# Fitting a minibinder to a chemoreceptor zinc-binding domain

The target is a chemoreceptor zinc-binding domain-containing protein from an unclassified Nitrospirota bacterium, possibly just one domain of it. The site is mostly helical, mixing greasy side chains with polar and charged ones.

Target sequence: MPLLTSLTDSSTIKLYDTYKGRVTVAAINFQLFRIKHLSWKTKLRDFLDGKGGLTQEQAVSHKECGLGKWFYAEGQAQYGRLPEMRSLERVHISLHETVRKIISLKESGNEAQAAEEYKRIGPLSDQIIDLLTKIEAKVKEQEKA

The starting binder, 73 residues long: QTERERIEADVEKFFKEIGLTADEEFNASLTDEQLRIMRKVAKYLKKDKAGELSDKDYEEYKKALNKFIDLIQ

Modelled complex:
């Protein structure tokens, strides 16, 4: 799911106001990204079951989903120095590659192989959530310094 | 202790129980409606991790996630 506009709307302003008295240009809320990723996962399941939920582009492209749009814009600019961001990129690419493989297997009538490949989605999703949490912790530690 | 404070404590507790970040600052920024939905999300995540999320619960989980995101945008 793409980010709606950006985090500079009224919700973003509220986050800045509560942010420990420091003025930041574009503080990203990692909990919101974790929640949006959980929502994306439910929509992926619906999409693969033929119930809609995502566009084809959102399912297959790591650059066209909401996390990807943030990553290659604000995320890289602000946090690209962190090694966990490189790991996040790799895992995120692998997640969408897994989706593409599942789609290809289903189109070829290989439903059993598609179901086996789908088992990789859970662990990859968990890694994305864990990496966002690690990045958040490092950002908070650097802001204390 | 107000109703809001009780709901904040529940969200923090449930997220910690499932090994996810509690994020007190994020929770404090939410409206009462958003926070109640977040508590519902956390409860369903707990059921999911326990292998207890029924198909009906899953549909309600999806609705809660979508509603939360709609309200925060």
């Amino acid at each position: 799911m793409p980010l709606l506009t950006s985090l500079t709307d009224s919700s973003t302003i509220k986050l800045y106001d509560t942010y420990k008295g420091r003025v930041t240009v574009a503080a990203i809320n990692f909990q919101l990204f974790r929640i949006k990723h959980l929502s994306w996962k439910t929509k992926l399941r619906d999409f693969l079951d033929g119930k809609g939920g995502l566009t084809q582009e959102q399912a297959v492209s790591h650059k066209e989903c909401g996390l990807g749009k943030w990553f290659y814009a604000e995320g890289q600019a602000q946090y690209g120095r962190l090694p966990e961001m490189r790991s996040l990129e790799r895992v995120h690419i692998s997640l969408h590659e897994t989706v593409r493989k599942i789609i290809s297997l289903k189109e070829s009538g290989n439903e059993a192989q598609a179901a086996e490949e789908y088992k990789r989605i859970g662990p990859l999703s968990d890694q994305i959530i864990d990496l966002l949490t690690k990045i958040e912790a490092k950002v908070k530690e650097q802001e204390k310094a | 202790q107000t109703e809001r404070e009780r709901i904040e404590a529940d969200v923090e507790k449930f997220f910690k129980e499932i090994g996810l970040t509690a994020d007190e600052e994020f929770n404090a920024s939410l409206t009462d409606e958003q926070l109640r939905i977040m508590r519902k999300v956390a409860k369903y995540l707990k059921k999911d991790k326990a292998g207890e999320l029924s198909d009906k619960d899953y549909e309600e989980y999806k609705k809660a996630l979508n509603k939360f995101i709609d309200l925060i945008q």

Structures and outcomes here are computed, not measured: each effect comes from comparing predicted interfaces. Every round makes two changes to the parent sequence, the best design so far.

## The fourth helix and the binder's edges

The first round puts threonine in place of Phe26, which rests on the target's Asn29, Gln31 and Leu32, and proline in place of Lys62, which touches the target's Thr42 and forms a salt bridge with its Asp46. The design ranks far worse, with no reliable pose. Proline may disrupt the fourth helix, though losing the ring or the charge could also matter.

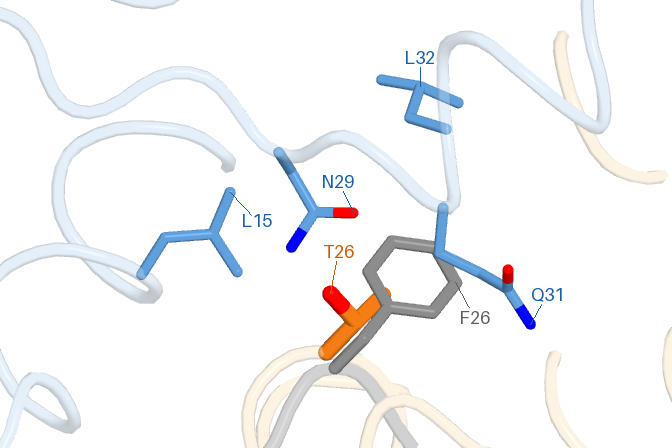
Threonine (orange) in place of Phe26 (gray), overlaid on the parent's pose near the target's Asn29, Gln31 and Leu32 (blue). Only one of the repeated predictions is pictured each time, with dashes for its possible hydrogen bonds; the text follows the consensus of the predictions, so the two can differ.

Next comes serine in place of Asp23, which lies against the target's Gln31 and near its like-charged Glu136, with phenylalanine in place of Gln73, which has no steady contact. The modelled interaction gets weaker. Phe73 reaches the target's Leu32 and Lys36, while Ser23 only grazes its Ala27. The aspartate may be useful despite its acidic neighbour.

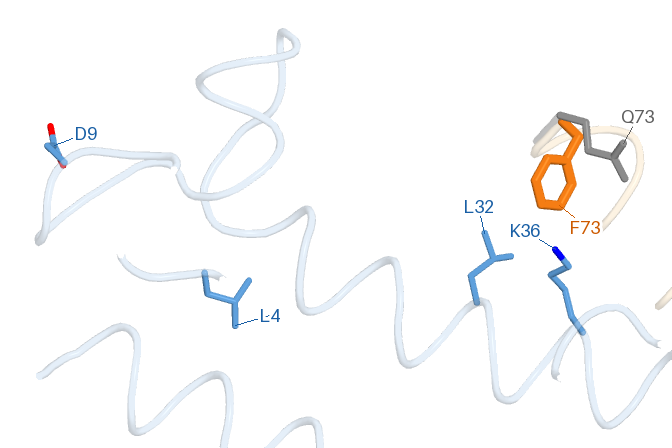
Phenylalanine in place of Gln73, by the target's Leu32 and Lys36.

Round three tries glutamine in place of Glu25, which is clear of the target, and valine in place of Leu65, which sits on the target's Leu38 and Ser39. This is expected to be a much weaker binder. Gln25 stays clear, and Val65 keeps only the serine contact. Valine, shorter and less suited to helices, is the likelier cause.

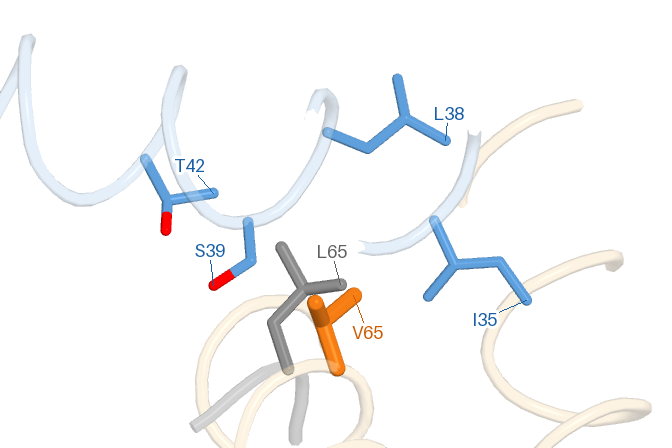
Valine in place of Leu65, with the target's Leu38 and Ser39.

Glutamate in place of Asp23, the neighbour of the target's Gln31, comes with isoleucine in place of the non-contacting Thr31. The pair ranks worse. The binder docks differently and neither new residue holds a contact. Both are in loops, so altered local shape may be responsible.

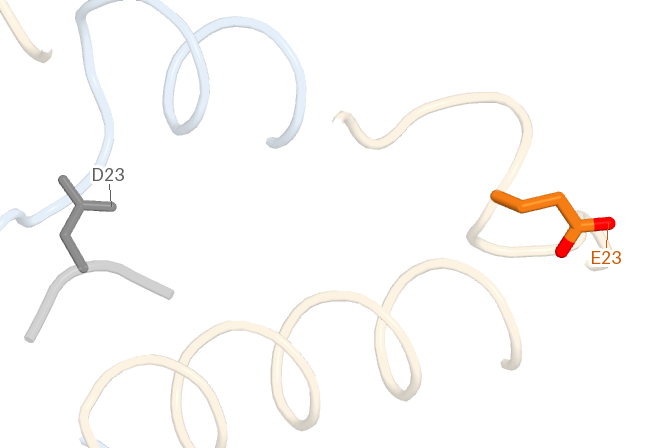
Glutamate in place of Asp23, with the parent overlaid on the new pose and no target residue near enough to draw.

Round five has tryptophan in place of Ser29, which makes no steady contact, and glutamine in place of Tyr58, which lies on the target's Thr42 and Arg45. A weaker binder is expected. The pose shifts as Trp29 meets the target's Tyr16, Val23 and Ile28. Gln58 retains only Arg45, and the binder's Asn66 loses its hydrogen bond to the target's Ser39. The new patch may draw the binder out of position.

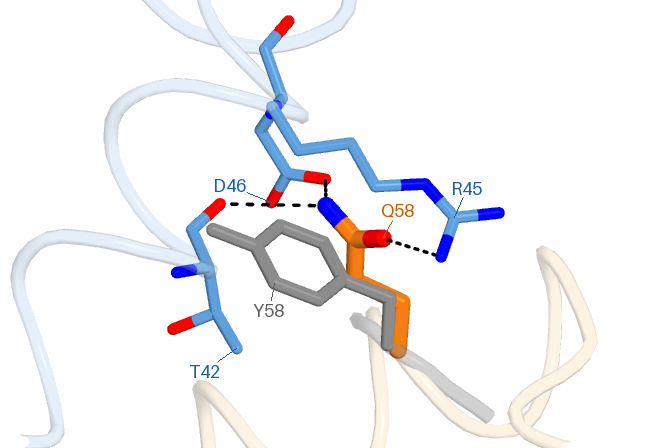
Glutamine in place of Tyr58 near the target's Thr42 and Arg45, with the parent overlaid on the new pose.

## The first loop and the central contacts

Now methionine goes in place of Leu20, a loop residue touching the target's Ile129, and alanine in place of Ile37, which is off the interface. The modelled interaction gets stronger, and both changes enter the parent sequence. Met20 touches the target's Arg34 as well as Ile129, plausibly because its flexible chain can span two helices. Ala37 makes no contact, while the binder's Glu59 gains a salt bridge to the target's Lys51.

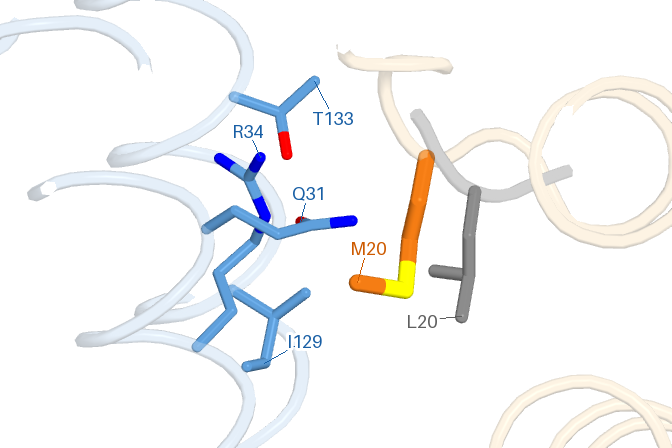
Methionine in place of Leu20, with the target's Arg34 and Ile129.

Round seven places leucine at two positions: in place of the non-contacting Glu25, and in place of Asn66, the hydrogen-bond partner of the target's Ser39. It ranks far worse, and no dependable pose emerges. Leucine cannot supply that bond, but a greasy side chain at 25 could also contribute.

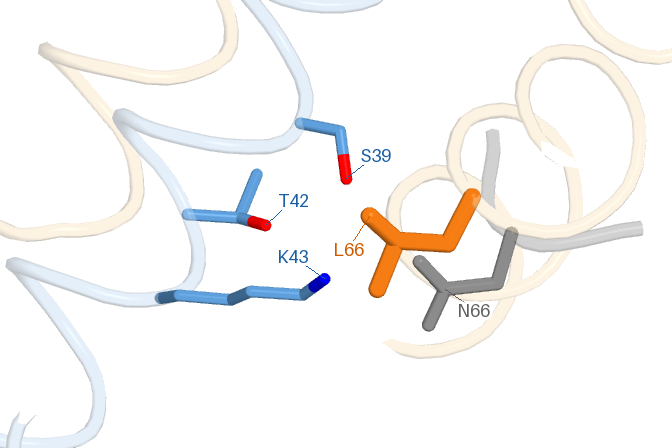
Leucine in place of Asn66, overlaid on the parent's pose by the target's Ser39.

Threonine in place of Phe15, which brushes the target's Gln31, is paired with alanine in place of Leu65, over the target's Leu38 and Ser39. The modelled interaction gets much weaker, leaving the pose uncertain. As in round three, shrinking Leu65 probably removes useful packing, although Phe15 may also support the binder's fold.

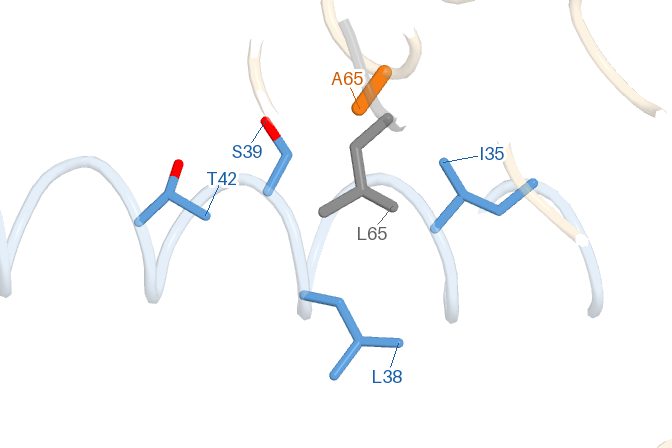
Alanine in place of Leu65, with the target's Leu38 and Ser39.

Round nine brings phenylalanine in place of Leu45, against the target's Leu38, and alanine in place of Tyr61, against its Thr42. Expect a far weaker binder. Phe45 keeps its partner, but Ala61 has none. The binder's Asn66 and Ile69 also let go of the target's Ser39 and Ile35, suggesting that the fourth helix sits less snugly.

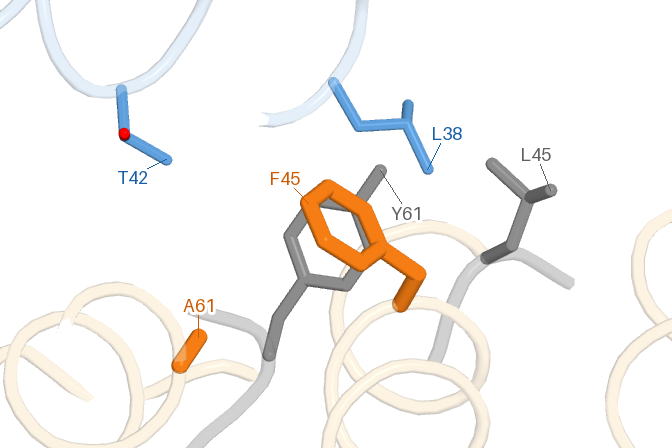
Phenylalanine in place of Leu45 and alanine in place of Tyr61, by the target's Leu38 and Thr42.

Then phenylalanine goes in place of Tyr61, over the target's Thr42, and threonine in place of Ile69, over its Ile35 and Lys36. The result ranks far worse. In a shifted pose, Phe61 loses contact and Thr69 merely skims the target's Lys36, Ser39 and Lys43. Polar threonine probably suits Ile35 poorly, but the missing tyrosine hydroxyl cannot be ruled out.

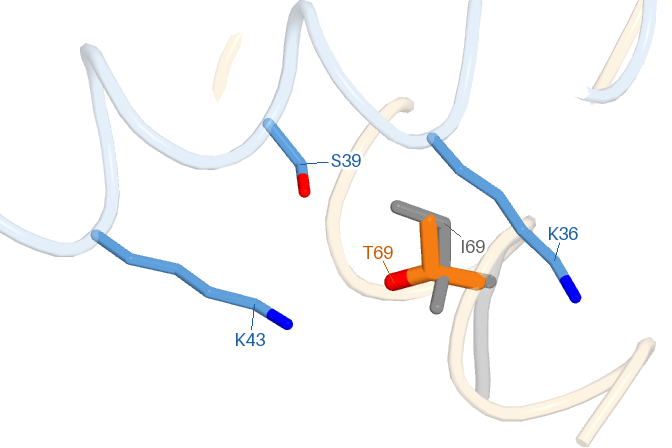
Threonine in place of Ile69 near the target's Lys36, Ser39 and Lys43, with the parent overlaid on the new pose.

## Around the rim of the site

Round eleven uses tyrosine in place of Phe26, beside the target's Gln31, and glutamine in place of Glu59, which pairs with its Lys51. The ranking hardly moves, so the parent sequence stays. Tyr26 keeps Gln31 and hydrogen-bonds to the target's Asn29, while Gln59 loses contact. The gain and loss may cancel, or both may be minor.

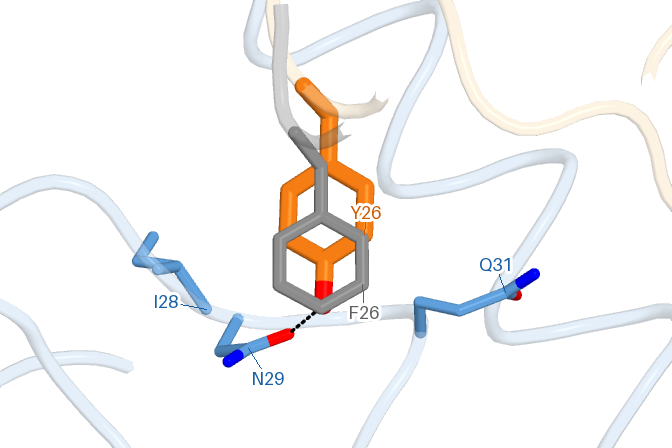
Tyrosine in place of Phe26, with the target's Asn29 and Gln31.

With tyrosine in place of Leu45, on the target's Leu38, and valine in place of Phe68, on its Ile35, the modelled interaction is about unchanged. Neither change is kept. Both residues retain their partners, and Tyr45 adds a hydrogen bond to the target's Asp126, perhaps offsetting the bonds that the binder's Asn66 and Glu59 lose.

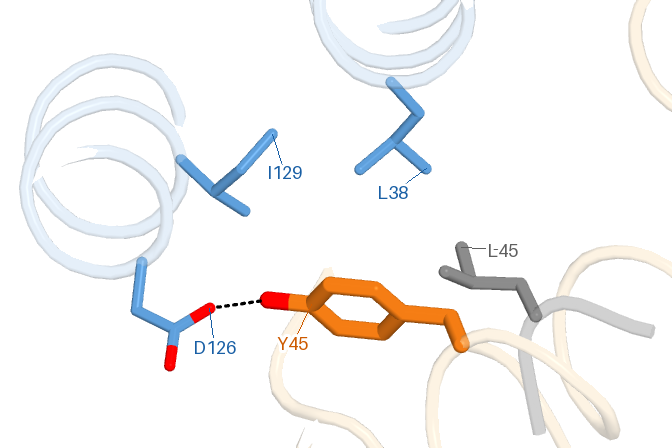
Tyrosine in place of Leu45, with the target's Leu38 and Asp126.

Round thirteen sets tyrosine in place of Thr21, which lightly touches the target's Arg34, Thr133 and Glu136, and glutamate in place of the non-contacting Asp48. This is expected to be a stronger binder, and it becomes the parent sequence. Tyr21 lies across the target's Glu136, Ala137 and Lys140, while Glu48 just brushes its Lys41. The ring seems the likelier contributor, covering the alanine and the carbon stems of the charged residues. The binder's Glu59 loses its salt bridge, which suggests that bridge is dispensable.

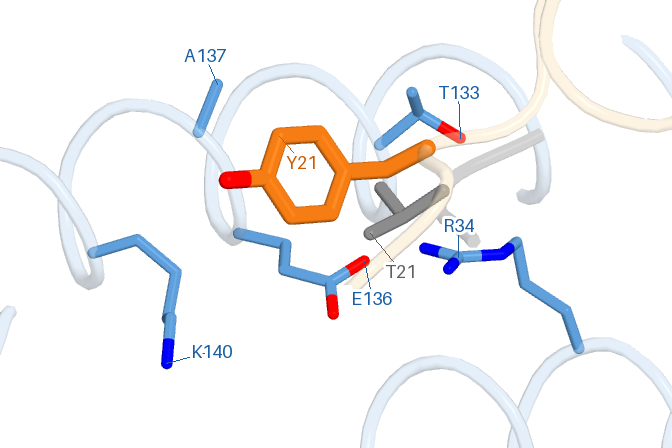
Tyrosine in place of Thr21, by the target's Glu136, Ala137 and Lys140.

## The loop and the hydrophobic patch

Leucine returns in place of Met20, which spans the target's Arg34 and Ile129, alongside phenylalanine in place of Met38, on the target's Gln31 and Ile35. The design ranks worse. Phe38 keeps both partners, but Leu20 has none, and the binder's Tyr21 slips off the target's Ala137. This fits a role for methionine's reach, though the bulkier Phe38 might also displace the loop.

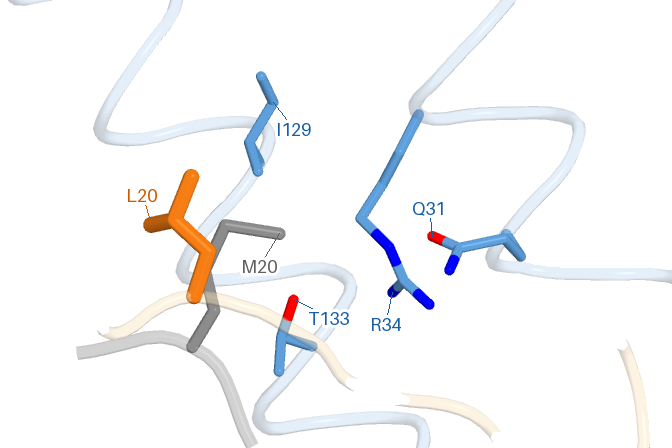
Leucine in place of Met20, with the target's Arg34 and Ile129.

Round fifteen combines phenylalanine in place of Tyr61, on the target's Thr42, with aspartate in place of Ile72, on its Leu32. The modelled interaction gets far weaker. Both contacts persist, but the binder's Tyr21 leaves the target's Ala137 and Lys140. A charge against leucine is probably costly. Still, Phe61 also appeared in round ten, so it remains a suspect.

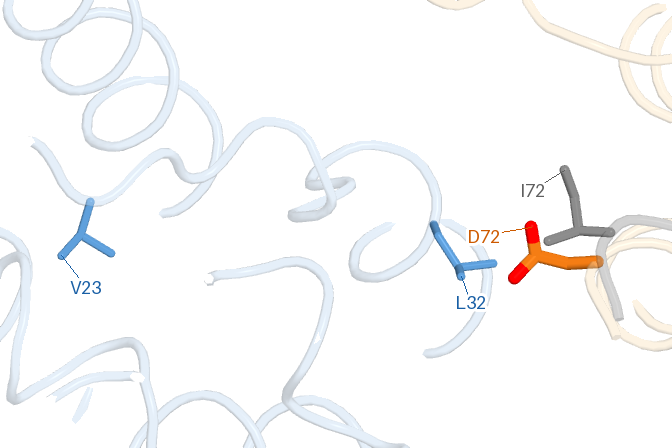
Aspartate in place of Ile72, by the target's Val23 and Leu32.

Next is glutamine in place of Met20, on the target's Arg34 and Ile129, with valine in place of Ile69, on its Ile35 and Lys36. The design ranks about level, and the parent sequence stands. Val69 keeps only Lys36. Gln20 gives up Ile129 but hydrogen-bonds to Arg34, so a long polar chain can apparently serve here too.

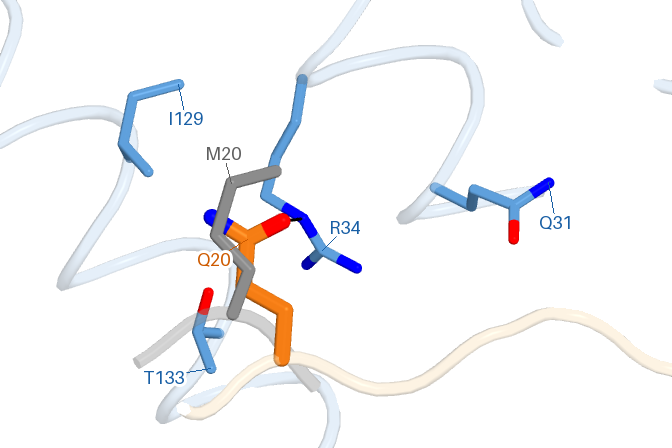
Glutamine in place of Met20, with the target's Arg34 and Ile129.

Round seventeen tests glutamate in place of Tyr21, across the target's Glu136, Ala137 and Lys140, again with valine in place of Ile69, on its Ile35 and Lys36. A weaker binder is expected. Val69 again keeps only Lys36, and Glu21 makes only glancing contacts. Since valine was tolerated in the previous round, the likelier cause is trading the ring for an acid near the target's Glu136.

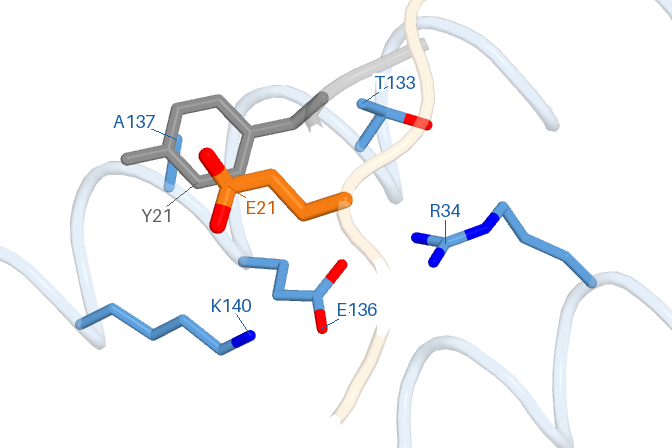
Glutamate in place of Tyr21, near the target's Arg34, Glu136 and Lys140.

## What this target wants

The best design comes from round thirteen and carries Met20, Tyr21, Ala37 and Glu48. It ranks far better than the start, with a confidently predicted interface.

Its sequence: QTERERIEADVEKFFKEIGMYADEEFNASLTDEQLRAMRKVAKYLKKEKAGELSDKDYEEYKKALNKFIDLIQ

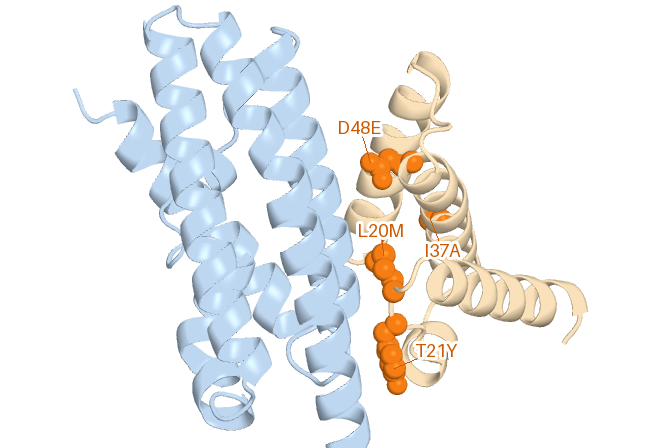
The final complex, with the target pale blue, the binder pale orange and the changed side chains as orange spheres.

Changes always came in pairs, so each preference is an inference. The predictions favor a hydrophobic face on the binder's fourth helix, with Leu65, Phe68, Ile69 and Ile72 covering the target's Leu32, Ile35 and Leu38. Beside it, they favor keeping the binder's Tyr58 and Tyr61 on the target's Thr42, Lys62 paired with its Asp46, and Asn66 facing its Ser39.

In the binder's first loop, they favor a long, flexible residue at 20 that reaches the target's Arg34, a tyrosine at 21, and Asp23, which ends up salt-bridged to the target's Lys140. Tyrosine appears tolerated at binder positions 26 and 45, as does valine at 68 or 69.

The changes to avoid, by these predictions, are shrinking Leu65, replacing Tyr61, putting polar or charged groups at 69 or 72, leucine at 66, an acid at 21, and proline within the fourth helix.